A binder for this hydrogenase maturation protease from Burkholderiales faces a mixed chemical problem: it must cover a patch of aromatic and aliphatic side chains while accommodating the acidic groups around it. The structures and binding effects described here are computed, not measured, and may be mistaken.

The target sequence is: MIAPTLIIGYGNPSRGDDALGPMAVEAIGKLAASRPEWGEVEVVTDFQLQIEFVTDLAGRERIVFIDAAASGIGPFSFAPLLPKQDASFTTHALSPATLLAVYRDFHDEDAPPAFLLGIRGYDFDLGIPLSPQAESNLSAAIGMIEDWLSGSKGPASVENQKK

The starting design, an 88-residue minibinder, is: MRRRLTPREFRRALAQFILLVFELIEVAEETGDAGEVERREREVDEFADEIERYASPENPDQFREVRREARRLYRRRMRRYRRARRRR

Predicted complex (target, then binder):
């Protein structure tokens, strides 16, 4: 059985606010255990996106990528993600938009609806803990994801968030 | 006696296979070197045969499905190149 919701959080937990992705995924995974109304939720974490994740995208109703954002307004951004192949992924770190493009090439069809949750981080030095501001942003992002997962189609549906 | 791949080993093999397929396509599309392409085609097939032989029993069809999709992708990308090389 394939969980209808797949959430992939990535980042290096040893580099300060780069832990936002993995930490968000861990928190959401714990919450999902007590939220049957969300349906089945599969959570995955890694230091960075891996190409084999393309095989994990198939058959999902929705996919969320979670990463730390080094810039931006507000505590986080949450938006639909479109496929994009800007650089050779065989020699560079893989982006979620590129992973969607790889999926499309591989399966000759678009990936399931995918979203990028970028949680604003500030300090990415090796060996430091999550900054206080990033902790606040993480809490806000988790709250938003809880609301989004709890709605049938969500008050902030994919179509509404494109704008 | 070679044992089955662990889940971690299988994921790494899967990643390697996908990268080899795209590298093969890239070489074919950018260089058109028929000898290099044929060599890489053989290497990809041999690697895929190994993955199928030692895949975890818990995911017996997962790699076969990935391999099937890779073949479809490759055929789509190589259609013009192969026809030109075969003098069609």
């Amino acid at each position: 059985m394939i969980a209808p919701t797949l959430i992939i959080g990535y980042g290096n937990p040893s580099r300060g606010d780069d832990a936002l992705g993995p930490m968000a995924v861990e928190a959401i995974g714990k919450l999902a255990a007590s939220r049957p109304e969300w349906g089945e939720v599969e959570v995955v974490t890694d230091f960075q996106l891996q190409i084999e994740f393309v095989t994990d995208l198939a058959g999902r109703e929705r996919i969320v990528f979670i990463d730390a954002a080094a810039s931006g307004i507000g505590p986080f951004s949450f938006a639909p993600l479109l496929p994009k192949q800007d650089a050779s992924f065989t020699t560079h770190a893989l982006s979620p938009a590129t992973l969607l493009a790889v999926y499309r090439d591989f399966h000759d069809e678009d990936a399931p609806p995918a979203f990028l949750l970028g949680i604003r981080g500030y300090d990415f030095d090796l060996g430091i803990p999550l900054s206080p501001q990033a902790e606040s942003n993480l809490s806000a992002a988790i709250g938003m994801i809880e609301d989004w997962l709890s709605g049938s189609k969500g008050p902030a549906s994919v179509e509404n968030q494109k704008k | 006696m070679r044992r089955r791949l662990t889940p971690r080993e299988f994921r790494r093999a899967l990643a390697q296979f996908i990268l080899l397929v795209f590298e093969l396509i890239e070489v074919a599309e950018e260089t058109g070197d028929a000898g290099e392409v044929e060599r890489r085609e053989r290497e990809v097939d041999e690697f895929a045969d190994e993955i199928e032989r030692y895949a975890s029993p818990e995911n017996p069809d997962q790699f076969r499905e990935v391999r099937r999709e890779a073949r479809r992708l490759y055929r789509r990308r190589m259609r013009r190149y192969r026809r030109a090389r075969r003098r069609r």

The binder's helix 1 lies along the target's Ile51, Glu52, Thr55, Phe89 and Thr90, and also reaches Val102 and Phe106. Helix 3 meets the target from Asp105 to Asp108. Each round makes one substitution in the binder and compares the result with the template, the best design so far.

## Round 1: Arg76

Arg76, in helix 3, hydrogen-bonds to the backbone of the target's Asp105 and rests against Asp108. What would you anticipate from R76T?

A decline in predicted binding. The variant cannot be placed reliably on the target, so its contacts are unknown. Threonine plausibly lacks the reach and positive charge that suit this acidic edge.

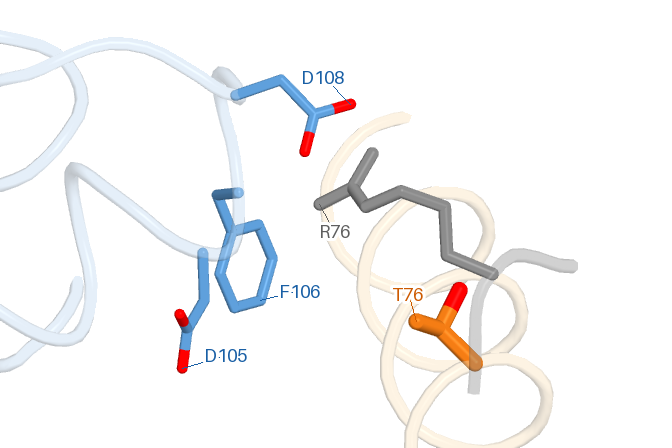
R76T near the target's Asp105, Phe106 and Asp108, with the old side chain gray, the new one orange and target residues blue. Only one of the repeated predictions is pictured each time, with dashes for its possible hydrogen bonds; a bond that most other predictions lack is treated as absent in the text.

## Round 2: Leu19

Leu19, in helix 1, touches the target's Thr90. Should L19H go into the template?

It is optional, since predicted binding holds about level, and leucine stays. Histidine touches the target's Ile51 instead, while the binder's Glu69 loses contact with His107. The position seems to tolerate a more polar side chain.

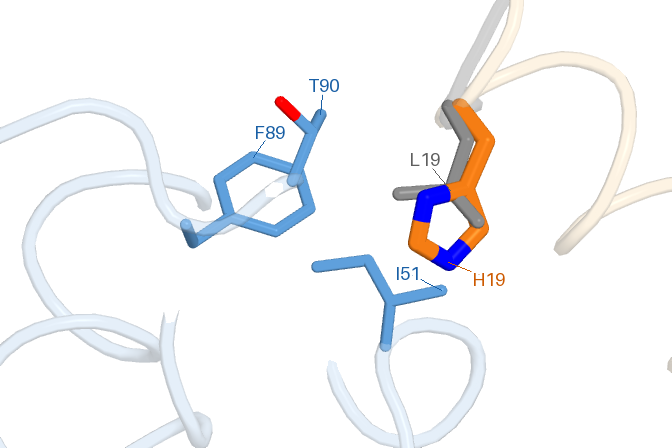
L19H with the target's Ile51, Phe89 and Thr90.

## Round 3: Arg11

Arg11, in helix 1, only grazes the target's Glu52. Is R11A enhancing, neutral or detrimental?

It is predicted to be detrimental, and no dependable pose emerges. So light a contact hardly explains this, but arginine's charge may complement the target's nearby Glu52 and Asp56.

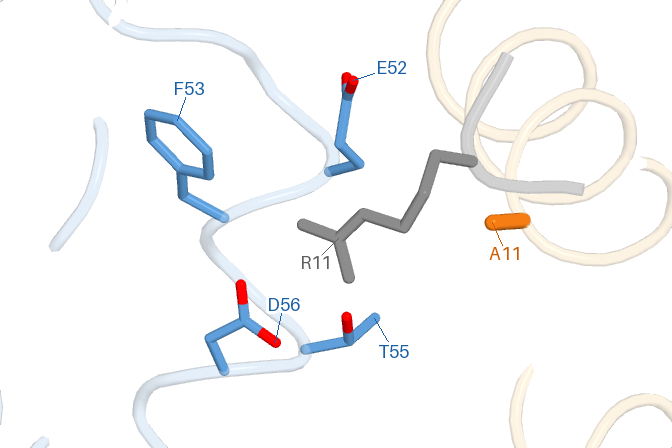
R11A with the target's Glu52, Phe53, Thr55 and Asp56.

## Round 4: Leu73

Leu73, in helix 3, sits against the target's Asp105 and Phe106. Does L73I make a weaker binder?

Yes, by prediction, though the variant's placement is uncertain. Isoleucine is just as nonpolar but branches next to the backbone, which may spoil the fit or strain the helix.

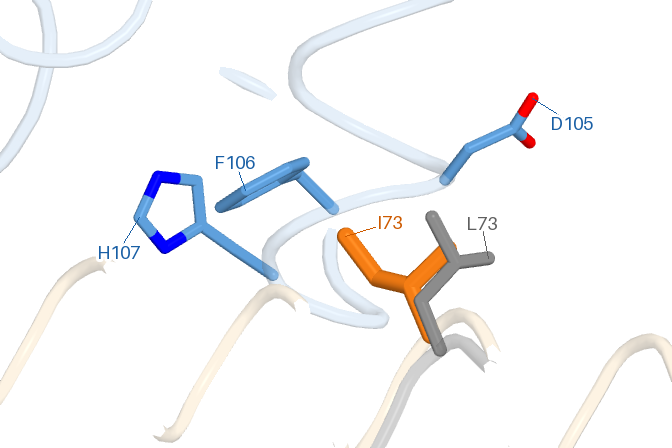
L73I laid onto the template's pose, with the target's Asp105, Phe106 and His107.

## Round 5: Arg77

Arg77, in helix 3, makes only glancing contact with the target's Asp105. What would you expect from R77N?

Predicted binding falls, again without a trustworthy pose. A short, neutral asparagine may forfeit an attraction to the aspartate that needs no close packing.

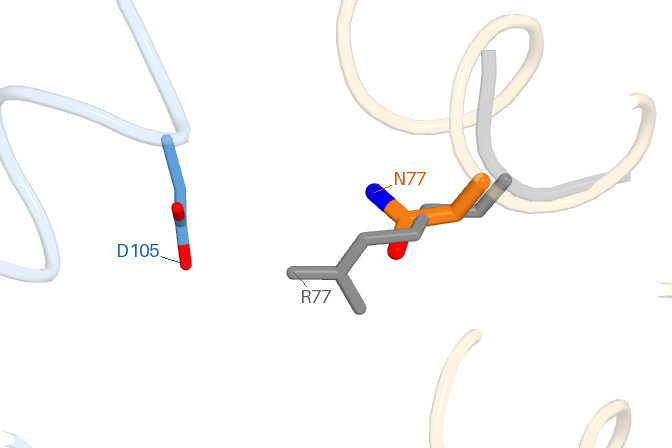
R77N laid onto the template's pose, with the target's Asp105.

## Round 6: Ala15

Ala15, in helix 1, presses against the target's Glu52. Is A15G worth adopting?

Yes, it brings a large predicted gain and joins the template. Glycine just brushes the target's Ile51 and Glu52. It usually destabilizes helices, so the gain suggests that alanine's methyl group crowds the target and that removing it lets the helix settle.

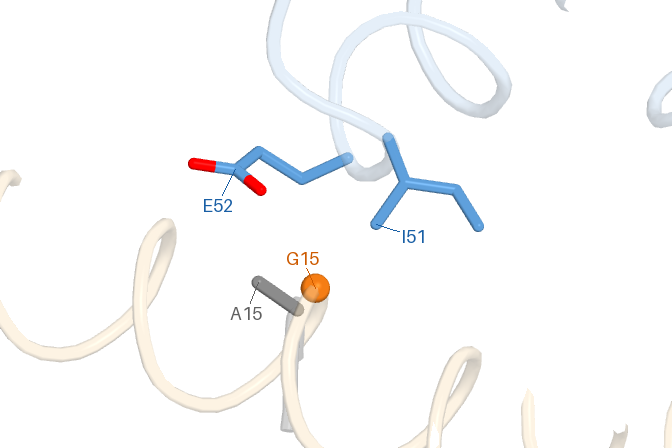
A15G with the target's Ile51 and Glu52.

## Round 7: Glu69

Glu69, in helix 3, now lies against the target's Phe106 and His107 and hydrogen-bonds to the histidine. How would you classify E69K?

As enhancing in the prediction, so it is carried forward. Lysine keeps the same contacts. Elsewhere, the binder's Arg76 gains a salt bridge to Asp108, and Leu19 loses a contact with Ile51. Removing a negative charge near the target's Asp105 and Asp108 is a likely benefit.

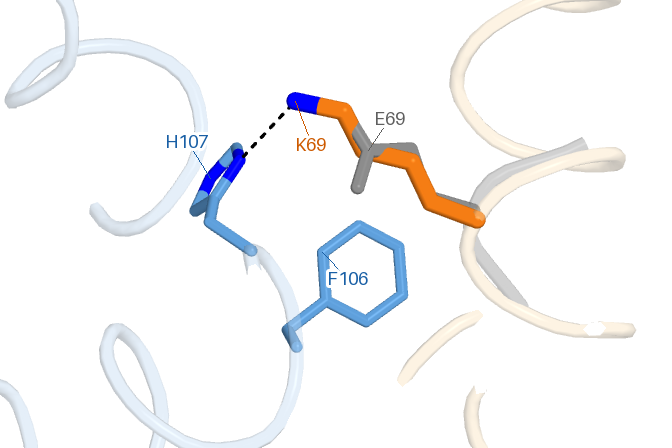
E69K with the target's Phe106 and His107.

## Round 8: Leu73

Leu73 still covers the target's Asp105 and Phe106. Does L73R weaken binding?

Yes, the predicted loss is large. Arginine forms a salt bridge with Asp105 but leaves Phe106, and the binder's Arg76 loses its hydrogen bond to the Asp105 backbone. Taken with the isoleucine result, this suggests that leucine's particular nonpolar shape is worth more here than an added ion pair.

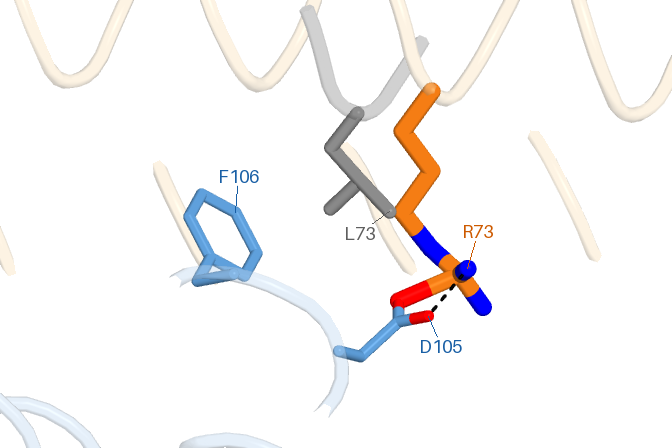
L73R with the target's Asp105 and Phe106.

## Round 9: Lys69

Lys69 contacts the target's Phe106 and His107, with a hydrogen bond to the latter. What outcome would you anticipate for K69L?

Essentially no predicted change, and lysine remains. Leucine touches both rings without the hydrogen bond, while the binder's Arg11 and Leu19 pick up contacts with Glu52 and Ile51, respectively. Lysine's advantage over glutamate therefore probably comes more from shedding the acid than from adding a positive charge.

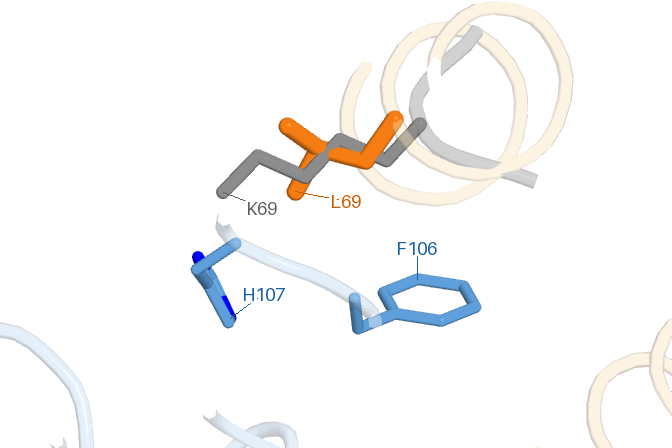
K69L with the target's Phe106 and His107.

## Round 10: Arg11

In the current template, Arg11 forms a salt bridge with the target's Asp56. Should R11K be taken up?

No, it is predicted to undermine binding. Lysine keeps the bridge and touches Glu52, and the binder's Leu19 gains contact with Ile51, so the contacts do not explain the loss. With both alanine and lysine faring worse, arginine's broad guanidinium group may matter beyond its charge.

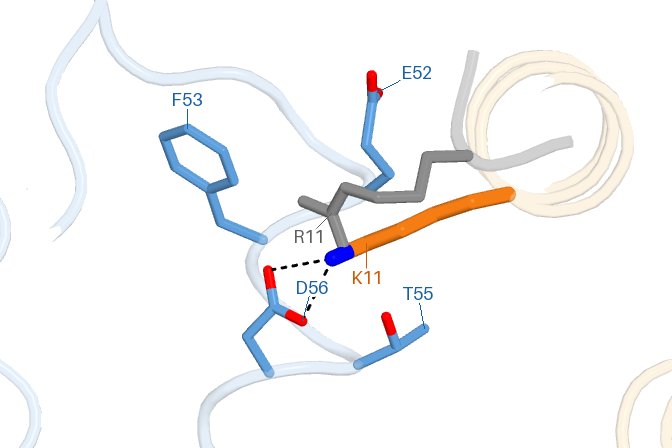
R11K with the target's Glu52, Phe53, Thr55 and Asp56.

## Round 11: Val66

Val66, in helix 3, leans on the target's Phe106. Would you call V66T enhancing, neutral or detrimental?

Detrimental, according to the prediction. Threonine still touches the ring, and the binder's Glu26 gains a hydrogen bond to Ser88. Because threonine and valine are similar in shape, the cost probably lies in putting a hydroxyl into a nonpolar contact.

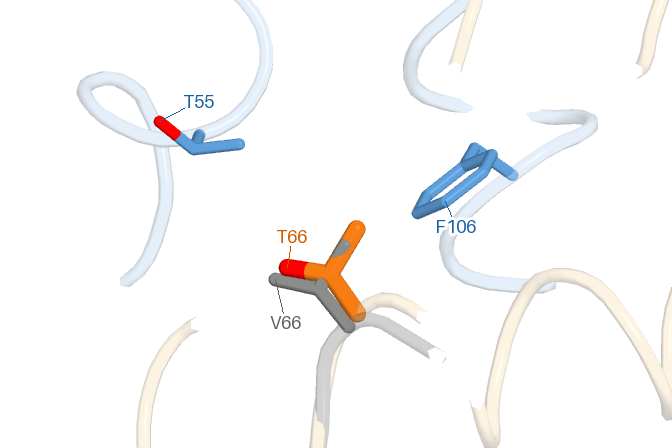
V66T with the target's Thr55 and Phe106.

## Round 12: Leu20

Leu20, in helix 1, has no lasting contact with the target. Does L20Q make a weaker binder?

No, a stronger one is predicted, and it becomes the template. Glutamine also stays clear of the target, though the binder's Glu26 gains a hydrogen bond to Ser88. That bond also appears with V66T, so it is an incomplete explanation. A polar residue may simply suit this position better.

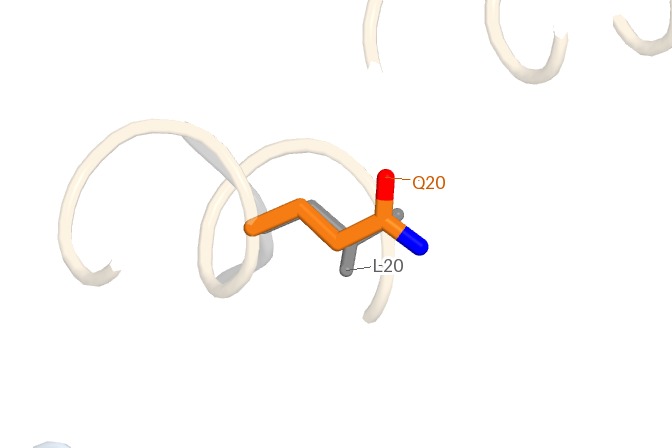
L20Q, with no target residue close enough to be drawn.

## Round 13: Phe22

Phe22, in helix 1, nestles against the target's Phe89, Val102 and Asp105. What would you expect of F22L?

A steep decline in predicted binding. Leucine touches the target's Ile51, Phe89, Val102 and Phe106, but the binder's Val66 loses Phe106 and Arg76 no longer rests against Asp108. The larger, flat ring probably fills this space in a way that also keeps helix 3 seated.

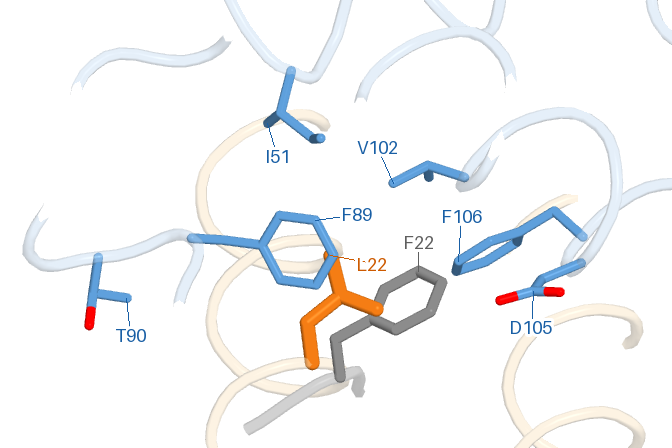
F22L with the target's Ile51, Phe89, Thr90, Val102, Asp105 and Phe106.

## Round 14: Glu26

Glu26, in helix 1, hydrogen-bonds to the target's Ser88 and Thr90 and lies against the threonine. Does E26D belong in the template?

It is optional, with predicted binding about the same, and glutamate is kept. The shorter aspartate loses both bonds and only skims Thr90. These loop bonds may be worth little because water can replace them.

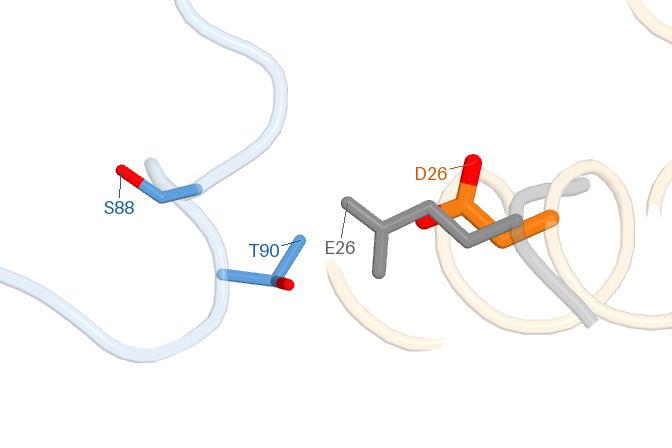
E26D with the target's Ser88 and Thr90.

## Round 15: Arg76

Arg76 hydrogen-bonds to the backbone of the target's Asp105 and now both touches and pairs with Asp108. How would you classify R76K?

As neutral in the prediction, so arginine stays. Lysine retains only the salt bridge. The binder's Arg72 gains a hydrogen bond to the Phe106 backbone, possibly compensating, while Glu26 loses its bond to Ser88. Set beside threonine, lysine suggests that a long, positive side chain is enough.

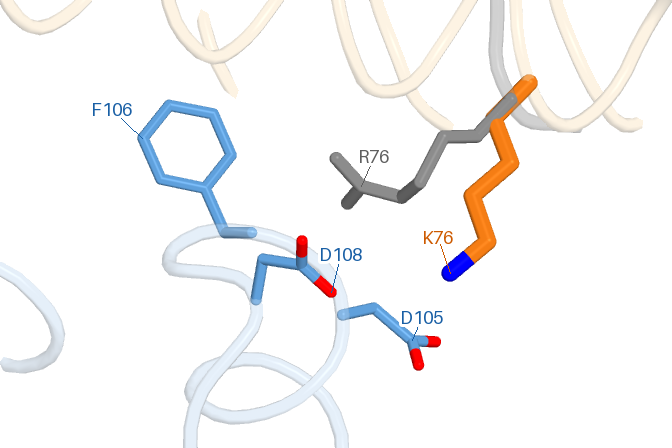
R76K with the target's Asp105, Phe106 and Asp108.

## Round 16: Glu38

Glu38, in helix 2, makes no consistent contact with the target. Does E38A weaken binding?

No, predicted binding is about unchanged, and the template stands. Alanine makes no steady contact either, and it probably supports the helix well enough.

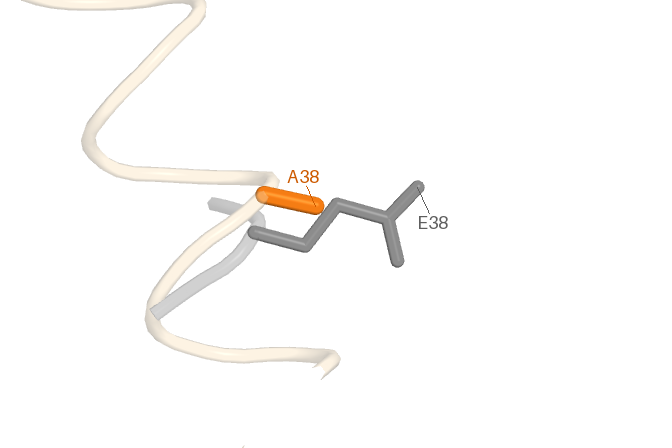
E38A, with no target residue near enough to show.

## Round 17: Tyr74

Tyr74, in helix 3, does not steadily engage the target. What would you anticipate from Y74F?

Little difference in predicted binding, so tyrosine is retained. Phenylalanine likewise stays out of the interface, and the hydroxyl appears dispensable.

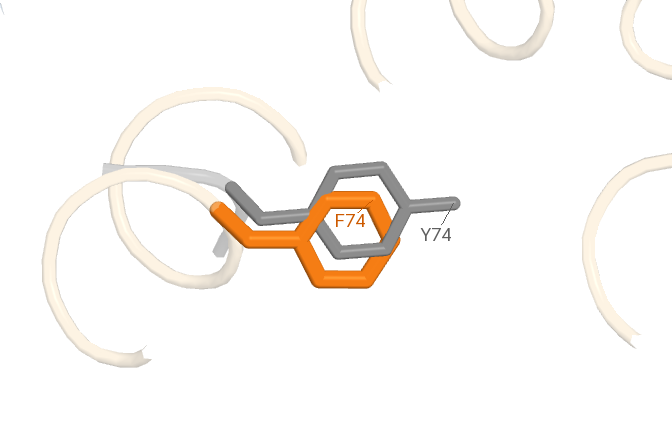
Y74F, with no target residue within drawing range.

## Round 18: Ala70

Ala70, in helix 3, lightly brushes the target's Phe106. Should A70G be adopted?

It is optional, as predicted binding scarcely moves, and alanine stays. Glycine is similarly close to the ring, and the binder's Glu26 loses its bond to Ser88. Unlike at position 15, there seems to be no crowding to relieve.

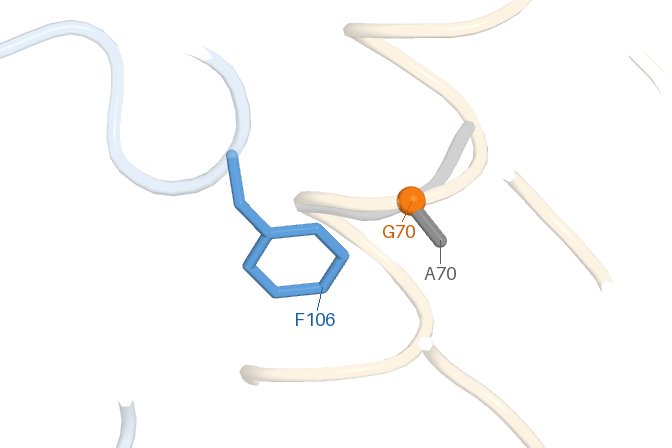
A70G with the target's Phe106.

## What the target asks of a binder

The best design carries A15G/L20Q/E69K. It is predicted to bind far better than the starting design, with a confidently modelled interface.

Its sequence is: MRRRLTPREFRRALGQFILQVFELIEVAEETGDAGEVERREREVDEFADEIERYASPENPDQFREVRRKARRLYRRRMRRYRRARRRR

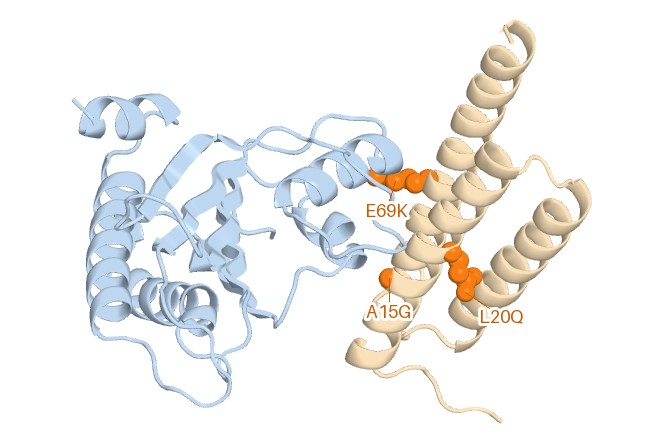
The final complex, with the target pale blue, the binder pale orange and side chains that differ from the start as orange spheres.

The predictions favor a closely fitted nonpolar center. The binder's Phe22 meets the target's Phe89 and Val102, while Val66 and Leu73 flank Phe106. The binder's Leu14 and Ile18 add contacts with Thr55 and Ile51, respectively, though neither is varied here.

Around that center, they favor long, positive side chains facing the target's acids: arginine at binder position 11 for Asp56, arginine at 77 for Asp105, and arginine or lysine at 76 for Asp108. Position 15 does better with glycine than alanine, 69 with lysine or leucine than glutamate, and 20, off the interface, with glutamine than leucine. Positions 19, 26, 38, 70 and 74 tolerate the substitutions tried.

The changes to avoid, by these predictions, are shrinking the ring at 22, adding polarity at 66, replacing leucine with isoleucine or arginine at 73, and stripping positive charge from the rim. A new salt bridge or hydrogen bond does not appear to repay a disturbed nonpolar center.